# Shaping an antibody against an AraC-type DNA-binding protein

The target is an AraC-type DNA-binding protein from Caulobacter sp. UNC279MFTsu5.1.

Target sequence: MDDNAARPVKSRPGGLAPWQERKVLHHVSEHLGRSIQIRDLAGLTGLSVGHFSRRFRGSFGLTPRAYLIRRRLEYAKTLLMQTPSHLCQIALASGFSDQSHMSRTFQAIVGSTPTRWRRERAPHPTP

Starting antibody Fv, numbered sequentially along each chain: VH: QVQLKQSGPGLVQPGGSLSITCTVSGFSLSNYDMHWVRQSPGKGLEWLGVIDYTGISLYNTPFTSRLSINKDNSKSQVFFKMNSLQSNDTAIYYCARLGVFSPSKMAYWGQGTLVTVSA VL: DIQMTQSPVILSVSPGERVSFSCRASQSIEIDLHWYQQRTNGSPRLLIKYASELLSGIPSRFSGSGSGTDFTLSINSVESEDIADYYCQQRLSFPYTFGAGTKLELK

Predicted starting complex, target first:
Amino acid sequence: MDDNAARPVKSRPGGLAPWQERKVLHHVSEHLGRSIQIRDLAGLTGLSVGHFSRRFRGSFGLTPRAYLIRRRLEYAKTLLMQTPSHLCQIALASGFSDQSHMSRTFQAIVGSTPTRWRRERAPHPTP
Amino acid sequence: QVQLKQSGPGLVQPGGSLSITCTVSGFSLSNYDMHWVRQSPGKGLEWLGVIDYTGISLYNTPFTSRLSINKDNSKSQVFFKMNSLQSNDTAIYYCARLGVFSPSKMAYWGQGTLVTVSA
Amino acid sequence: DIQMTQSPVILSVSPGERVSFSCRASQSIEIDLHWYQQRTNGSPRLLIKYASELLSGIPSRFSGSGSGTDFTLSINSVESEDIADYYCQQRLSFPYTFGAGTKLELK
């Protein structure tokens, strides 16, 4: 019987440790609608930006930037579907710098413009 | 010190309207989302909606036709209004600061407003 | 909507016993699971955020664990002041949803 097999493992090979993941996810969740700098996330983990980015990808399968965009687009989709809010306000609330930034990112990731996507799915008139 | 103080009526007739004002202190409404939750014997704790820091309101689906959440940042007030109340809307209604997509270091809840819808 | 299922409905224990509360999500909520305590006539009180982070002022006998869909709240040695209802909540996506609660009571 090998007692060493019962020792805790920090994380998957090449990934963030569990405590690093929790700090990063906590920060992202608290600041999603605002500015998030990748270097600040790396600072939470005690890693350089380069090392952080590689380990983040090991844990989440995405770069930190791609992960943030995915999270922001899900919130934007919710607002598009469930509110009559203008696209410029939705962009701000979702953490994008402006409507154009959100629209380009939305098109690239979702496959249609926010306006078209909303028209096809929302139960209310769009502004 | 962060405080959330609620007002509003205690008794509503069926079909009536409910208005609750949540007055906050110790923080700016322009920086935080404000959530509403109710608790009833039949359904327990229910998230009703949020007004985010930018002023966009989002409601839980069953309430979209009869719930309105607004705010006045300069007065530090959030306004909750629900129409067409029935007996199953009897509950304690809370405003809460939970943060954008996450709780803050501390969760702050109002004291609750007991609303009774008489038969 | 993400459904949150808590079990058991009631936990009956003697002081000093270890207890565990189960919460399961209908789909992955990563670590966006939060635990509340509610005593009789009290407002909900956040105990644990992000599955495992105790809030300031919460006794160390409380702990939380889990990720994905399965989460546990534990009290290492129950004290009489811990008699309350306990709720889990997900905040990964709207609408935020709560479990139906577990009542902790004395034998």
């Amino acid at each position: 019987m090998d007692d060493n097999a019962a020792r805790p493992v920090k994380s998957r090979p090449g990934g963030l440790a569990p405590w690093q993941e929790r700090k990063v996810l906590h920060h992202v969740s608290e600041h999603l609608g605002r500015s998030i700098q990748i270097r600040d996330l790396a600072g939470l983990t005690g890693l350089s930006v380069g090392h952080f980015s590689r380990r983040f990808r090991g844990s989440f399968g995405l770069t930190p930037r791609a992960y943030l965009i995915r999270r922001r687009l899900e919130y934007a989709k919710t607002l598009l579907m469930q509110t009559p809010s203008h696209l410029c306000q939705i962009a701000l609330a979702s953490g994008f710098s402006d409507q154009s930034h959100m629209s380009r990112t939305f098109q690239a990731i979702v496959g249609s413009t926010p306006t078209r996507w909303r028209r096809e799915r929302a139960p209310h008139p769009t502004p | 010190q962060v405080q959330l103080k609620q007002s509003g009526p205690g008794l509503v007739q069926p079909g009536g309207s409910l208005s609750i004002t949540c007055t906050v202190s110790g923080f700016s409404l322009s920086n935080y989302d404000m959530h509403w939750v109710r608790q009833s014997p039949g359904k327990g704790l229910e998230w009703l909606g949020v007004i985010d820091y930018t002023g966009i309101s989002l409601y839980n689906t069953p309430f979209t036709s009869r719930l309105s959440i607004n705010k006045d940042n300069s007065k530090s007030q959030v306004f909750f209004k629900m129409n067409s109340l029935q007996s199953n809307d009897t509950a304690i209604y809370y405003c809460a600061r939970l943060g954008v997509f996450s709780p803050s270091k501390m969760a702050y809840w109002g004291q609750g407003t007991l609303v009774t819808v008489s038969a | 909507d993400i459904q949150m299922t808590q079990s058991p409905v009631i936990l009956s224990v003697s002081p000093g016993e270890r207890v565990s509360f189960s919460c399961r999500a209908s789909q992955s909520i990563e670590i966006d699971l939060h635990w509340y305590q509610q005593r009789t006539n009290g407002s909900p009180r956040l105990l644990i955020k992000y599955a495992s982070e105790l809030l300031s002022g919460i006794p160390s006998r409380f702990s939380g664990s889990g990720s994905g869909t399965d989460f546990t709240l534990s009290i290492n040695s129950v004290e009489s002041e811990d008699i309350a209802d306990y709720y889990c909540q997900q905040r990964l996506s709207f609408p935020y949803t709560f479990g139906a609660g577990t009542k902790l009571e004395l034998k």

All structures and binding outcomes here are computed predictions, not measurements.

## CDR-H3 and the light-chain loops

The first design combines heavy-chain F101L with light-chain L92F. Beforehand, F101 has no steady partner and the antibody's L92 only grazes target R71. The pair is predicted to stabilize the complex and becomes the template for further replacements. L101 rests against target E30 and H31, and F92 against target R71, so either may supply a closer fit.

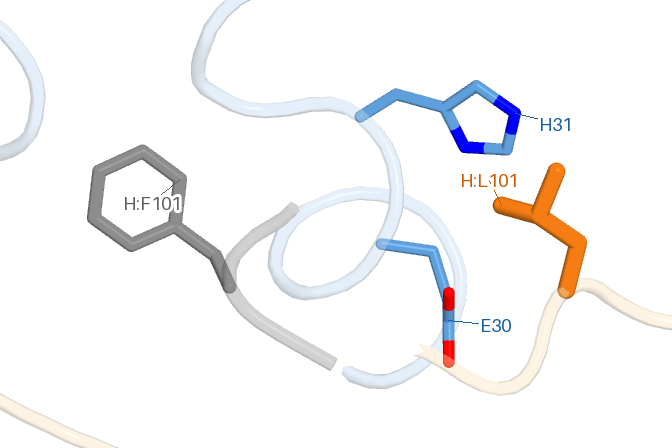
Heavy-chain F101L near target E30 and H31 in the new pose, with the old side chain overlaid in gray, the new one orange and target residues blue. In every panel, a dashed line is a polar contact in that particular model; the discussion ignores those that don't recur across predictions.

Light-chain E30M/I31Q alters CDR-L1. The glutamate touches target L25, hydrogen-bonds to Y67 and forms a salt bridge with R71, while the isoleucine lies against target R22 and L25. Strong destabilization is predicted, and the template stays. No reliable binding arrangement emerges, plausibly because methionine cannot replace the polar bonds and glutamine offers less nonpolar surface.

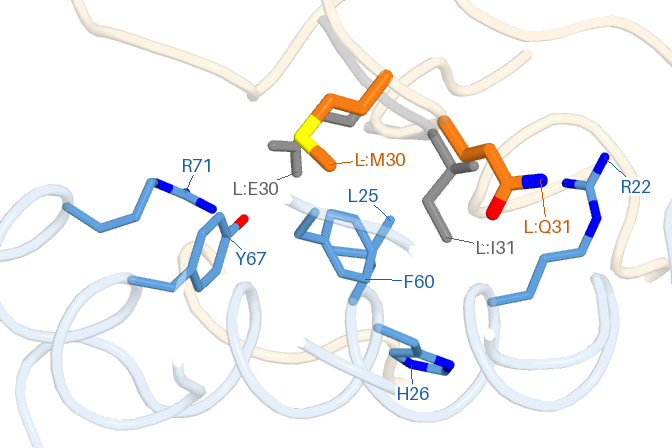
Light-chain E30M/I31Q overlaid on the template's pose, near target R22, L25, Y67 and R71.

Heavy-chain Y53L/L101N comes with light-chain I31W. Y53 hydrogen-bonds to the backbone of target G33 and leans on R34, L101 meets target E30 and H31, and I31 covers target R22 and L25. This design is predicted to destabilize the complex severely. It has no dependable placement, so lost heavy-chain contacts and an oversized tryptophan are only possible causes.

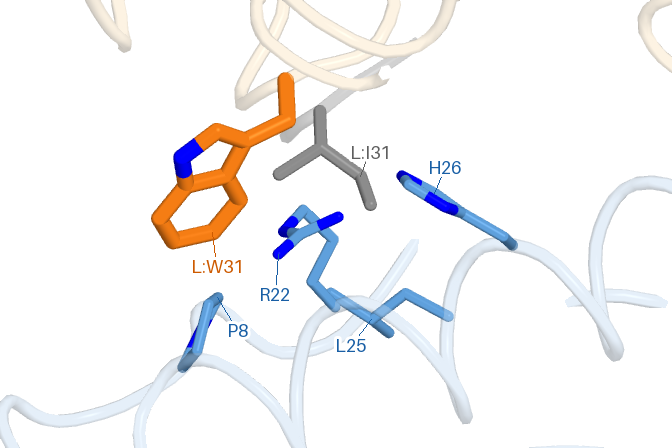
Light-chain I31W near target R22, L25 and H26.

## Around target G33 and R34

Heavy-chain N31D, at a backbone hydrogen bond to target R34, is paired with light-chain I31V, beside target R22 and L25. Predicted stability is essentially unchanged, and neither is adopted. D31 keeps the bond, as expected of a backbone interaction, while the shorter valine retains only target L25.

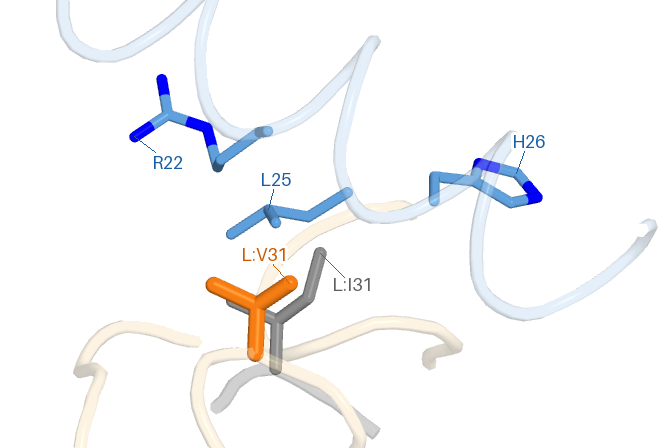
Light-chain I31V near target R22, L25 and H26.

Heavy-chain N31D/Y53R/V100L changes three residues whose hydrogen bonds involve backbone atoms, with target R34, G33 and E30 respectively. The combination is predicted to stabilize the complex and becomes the template. Those bonds persist, L100 settles against target E30, and heavy-chain L101 now reaches target R34. R53 lies along R34 as the tyrosine did. Added packing may outweigh repulsion between the arginines, though no replacement is tested alone.

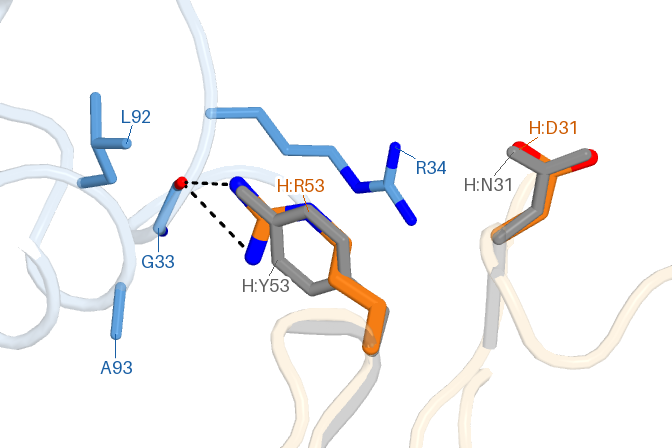
Heavy-chain N31D/Y53R near target G33, R34, L92 and A93.

Next, heavy-chain R53L joins light-chain K49R. R53 engages target G33 and R34, while the framework residue K49 brushes target H26. The prediction is a sharply destabilized complex, with no convincing arrangement. Both designs with leucine at heavy-chain 53 fare badly, perhaps because its side chain cannot hydrogen-bond as tyrosine and arginine can, but both carry other replacements.

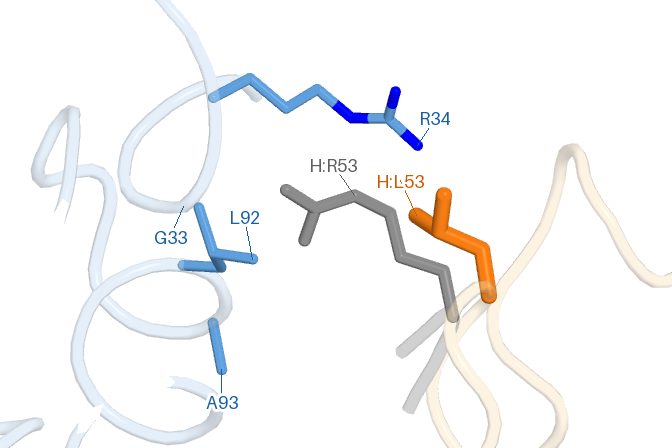
Heavy-chain R53L overlaid on the template's pose, near target G33 and R34.

## CDR-H2 and CDR-H3

In heavy-chain G55D/L58F/G99S, the glycines only skim target Q89 and E30 respectively, while L58 sits against target T78 and Q82. Together the replacements are predicted to destabilize the complex greatly. The antibody binds differently in the model, with F58 on target L62 and R70, and neither D55 nor S99 in steady contact. The original fit may lack room for larger residues or need glycine's flexibility.

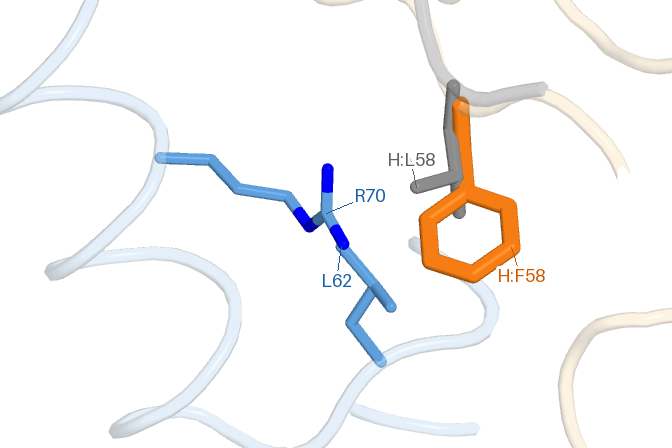
Heavy-chain L58F near target L62 and R70, with the template overlaid on the new pose.

Heavy-chain L100V/M106K shortens the leucine against target E30 and replaces a methionine with no lasting target contact. Predicted stability holds about level, so the template stands. V100 loses the packing but keeps the backbone hydrogen bond, and K106 finds no steady partner. Leucine's extra reach therefore seems to matter little.

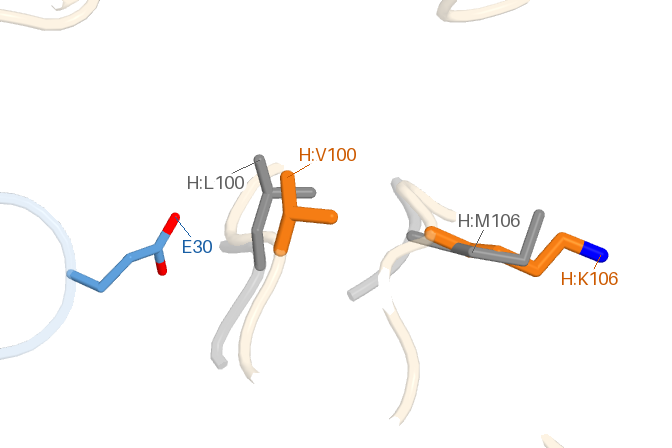
Heavy-chain L100V/M106K with target E30.

Heavy-chain I56V/L58N changes the isoleucine nestled among target L79, S85, Q89 and I90, and the leucine on target T78 and Q82. A large destabilization is predicted, and the antibody cannot be placed reliably. Both replacements remove nonpolar surface, which this partly hydrophobic patch probably needs covered.

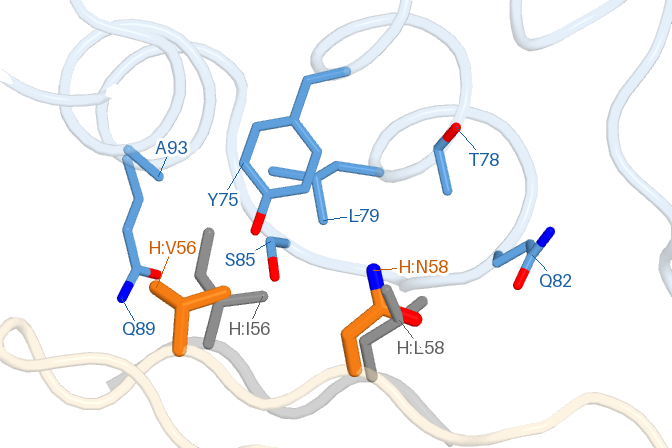
Heavy-chain I56V/L58N overlaid on the template's pose, near target T78, L79, Q82 and Q89.

Heavy-chain D52L accompanies light-chain F92H. D52 makes only glancing contact with target Y75 and A93, and F92 rests on target R71. This design is predicted to stabilize the complex and takes over as the template. L52 meets target L79, while H92 eases away from target R71, which gains a salt bridge with light-chain D32. Heavy-chain L58 shifts from target T78 to T83, and heavy-chain T54 loses its backbone bond to target Q89. The hydrophobic contact, the salt bridge or both could explain the gain.

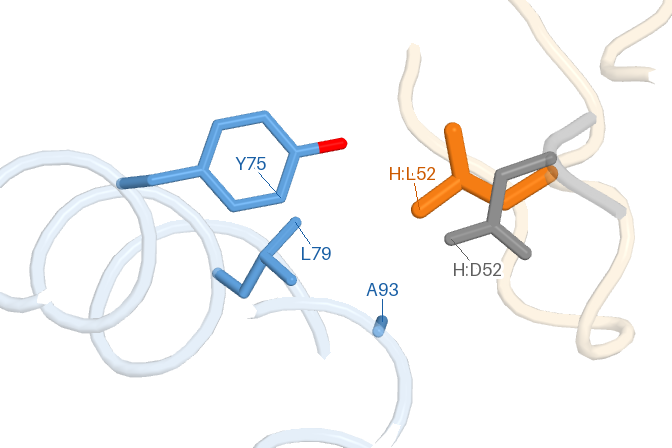
Heavy-chain D52L near target Y75, L79 and A93.

## Target H26 and the helix carrying Y75

Light-chain E53P/F94Y replaces a glutamate hydrogen-bonded to target H26 and a phenylalanine against target Y75. The pair is predicted to destabilize the complex. Y94 keeps the aromatic contact, but proline loses the hydrogen bond, and the bridge from light-chain D32 to target R71 disappears. Those polar losses are the likely cost.

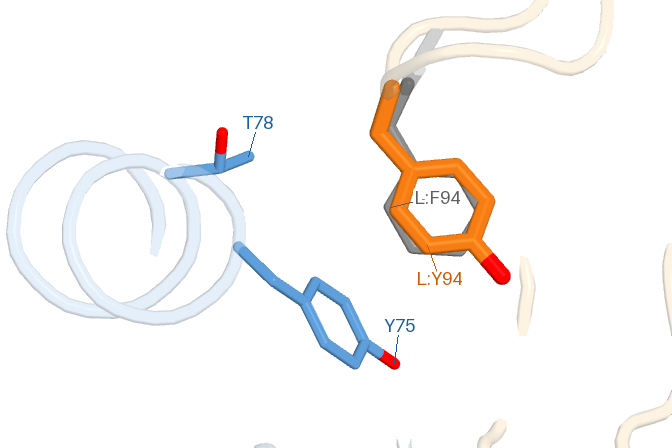
Light-chain F94Y near target Y75 and T78.

Heavy-chain L52R/L58V is combined with light-chain I31F. L52 touches target L79, L58 touches target Q82 and T83, and I31 spans target R22, L25 and H26. The complex is predicted to be strongly destabilized, with no trustworthy arrangement. A charge beside target L79, a shorter valine or a bulky ring could each spoil the fit.

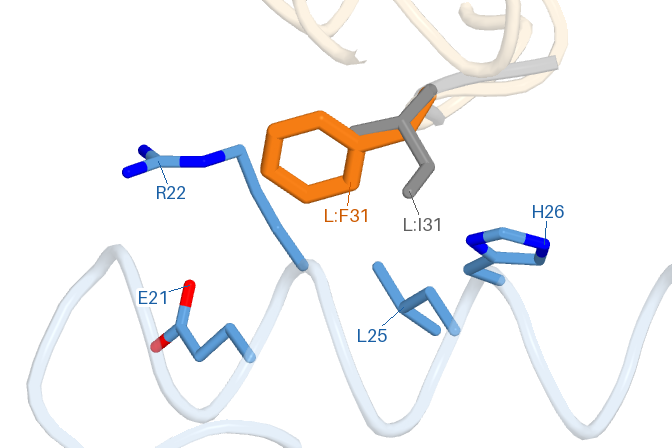
Light-chain I31F overlaid on the template's pose, near target R22, L25 and H26.

## CDR-L2 and the helix carrying target E30

Heavy-chain L58S comes with light-chain Y50R. L58 lies on target Q82 and T83, while Y50 covers target H26, S29 and E30 and hydrogen-bonds to the last. These replacements are predicted to destabilize the complex severely. No clear placement emerges. Arginine might pair with target E30, but that apparently cannot make up for losing the ring and the leucine.

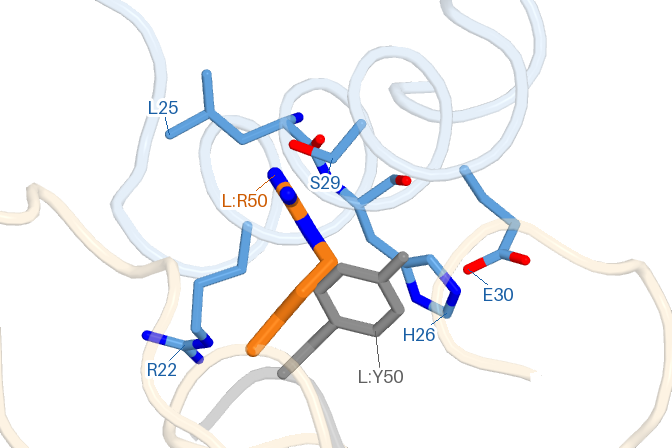
Light-chain Y50R overlaid on the template's pose, near target H26, S29 and E30.

Heavy-chain L100H and light-chain Y50A both replace hydrogen-bond partners of target E30. The design is predicted to destabilize the complex. H100 only grazes that glutamate, heavy-chain L101 loses it, and A50 retains just target H26. Light-chain K49 and F94 gain contacts with target H26 and T78 respectively, seemingly too little to compensate.

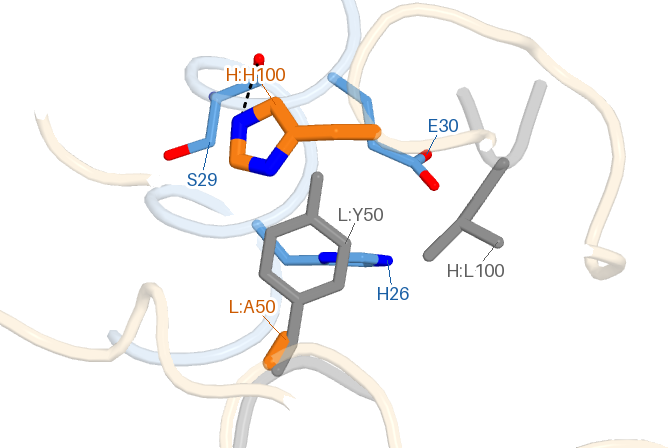
Light-chain Y50A and heavy-chain L100H near target H26, S29 and E30.

Heavy-chain L58D joins light-chain Y50Q/H92E. L58 meets target Q82 and T83, Y50 spans target H26, S29 and E30, and H92 brushes target R71. Strong destabilization is predicted. Without a reliable arrangement the cause is uncertain, though the leucine and ring again give way to polar side chains.

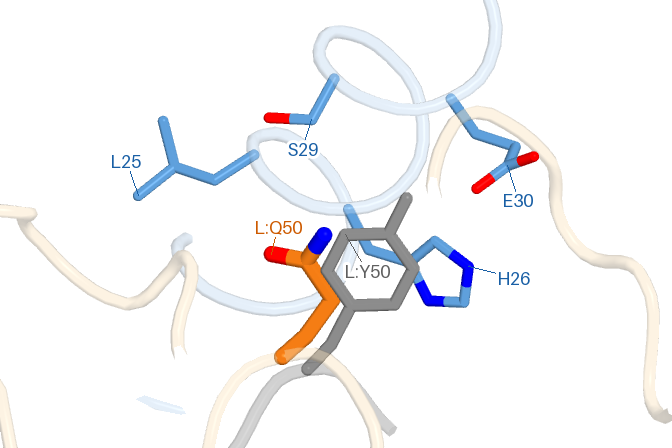
Light-chain Y50Q overlaid on the template's pose, near target H26, S29 and E30.

Heavy-chain L100V is paired with light-chain S52Y. L100 makes a backbone bond to target E30, and S52 lightly touches target R22. The pair is predicted to destabilize the complex, so the template remains. Y52 now leans on target R22, light-chain F94 reaches target T78, and light-chain K49 forms a salt bridge with target E30. However, V100 and light-chain Y50 no longer hydrogen-bond to that glutamate, which may outweigh the gains. Since L100V was tolerated earlier, the tyrosine or the combination may be responsible.

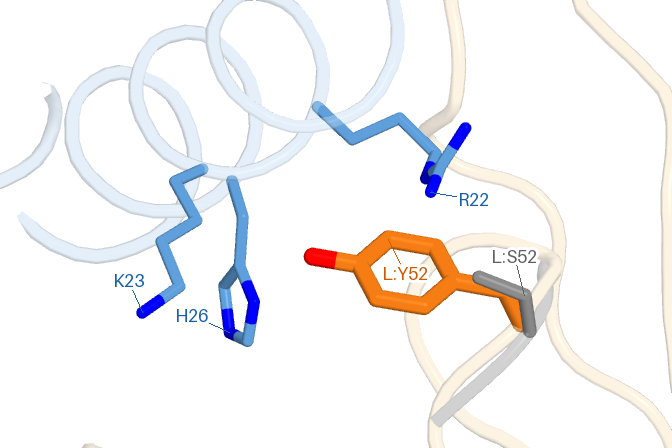
Light-chain S52Y near target R22, K23 and H26.

## The whole interface

The best design carries heavy-chain N31D/D52L/Y53R/V100L/F101L and light-chain L92H. It is predicted to stabilize the complex greatly relative to the start.

Final sequence: VH: QVQLKQSGPGLVQPGGSLSITCTVSGFSLSDYDMHWVRQSPGKGLEWLGVILRTGISLYNTPFTSRLSINKDNSKSQVFFKMNSLQSNDTAIYYCARLGLLSPSKMAYWGQGTLVTVSA VL: DIQMTQSPVILSVSPGERVSFSCRASQSIEIDLHWYQQRTNGSPRLLIKYASELLSGIPSRFSGSGSGTDFTLSINSVESEDIADYYCQQRHSFPYTFGAGTKLELK

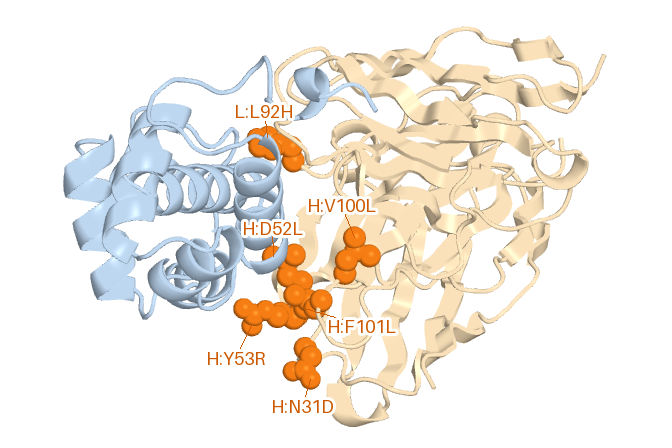
The final complex, with the target pale blue, the antibody pale orange and side chains that differ from the start as orange spheres.

On the heavy chain, the predictions favor aliphatic side chains at 52, 56 and 58 over target L79, Q82, T83 and I90. They also favor a long hydrogen-bond donor at 53 for target G33, leucine at 101 beside target E30, H31 and R34, and intact backbone bonds at 31 and 100.

On the light chain, they favor acids at 30 and 32 around target R71, a modest aliphatic residue at 31 on target L25, tyrosine at 50 bonded to target E30, glutamate at 53 for target H26, and an aromatic ring at 94 against target Y75.

They disfavor designs that replace heavy-chain L58 or light-chain Y50, put a large ring at light-chain 31, or trade hydrogen bonds to target E30 for other contacts. Because every design changes several residues, these preferences are inferred from combinations.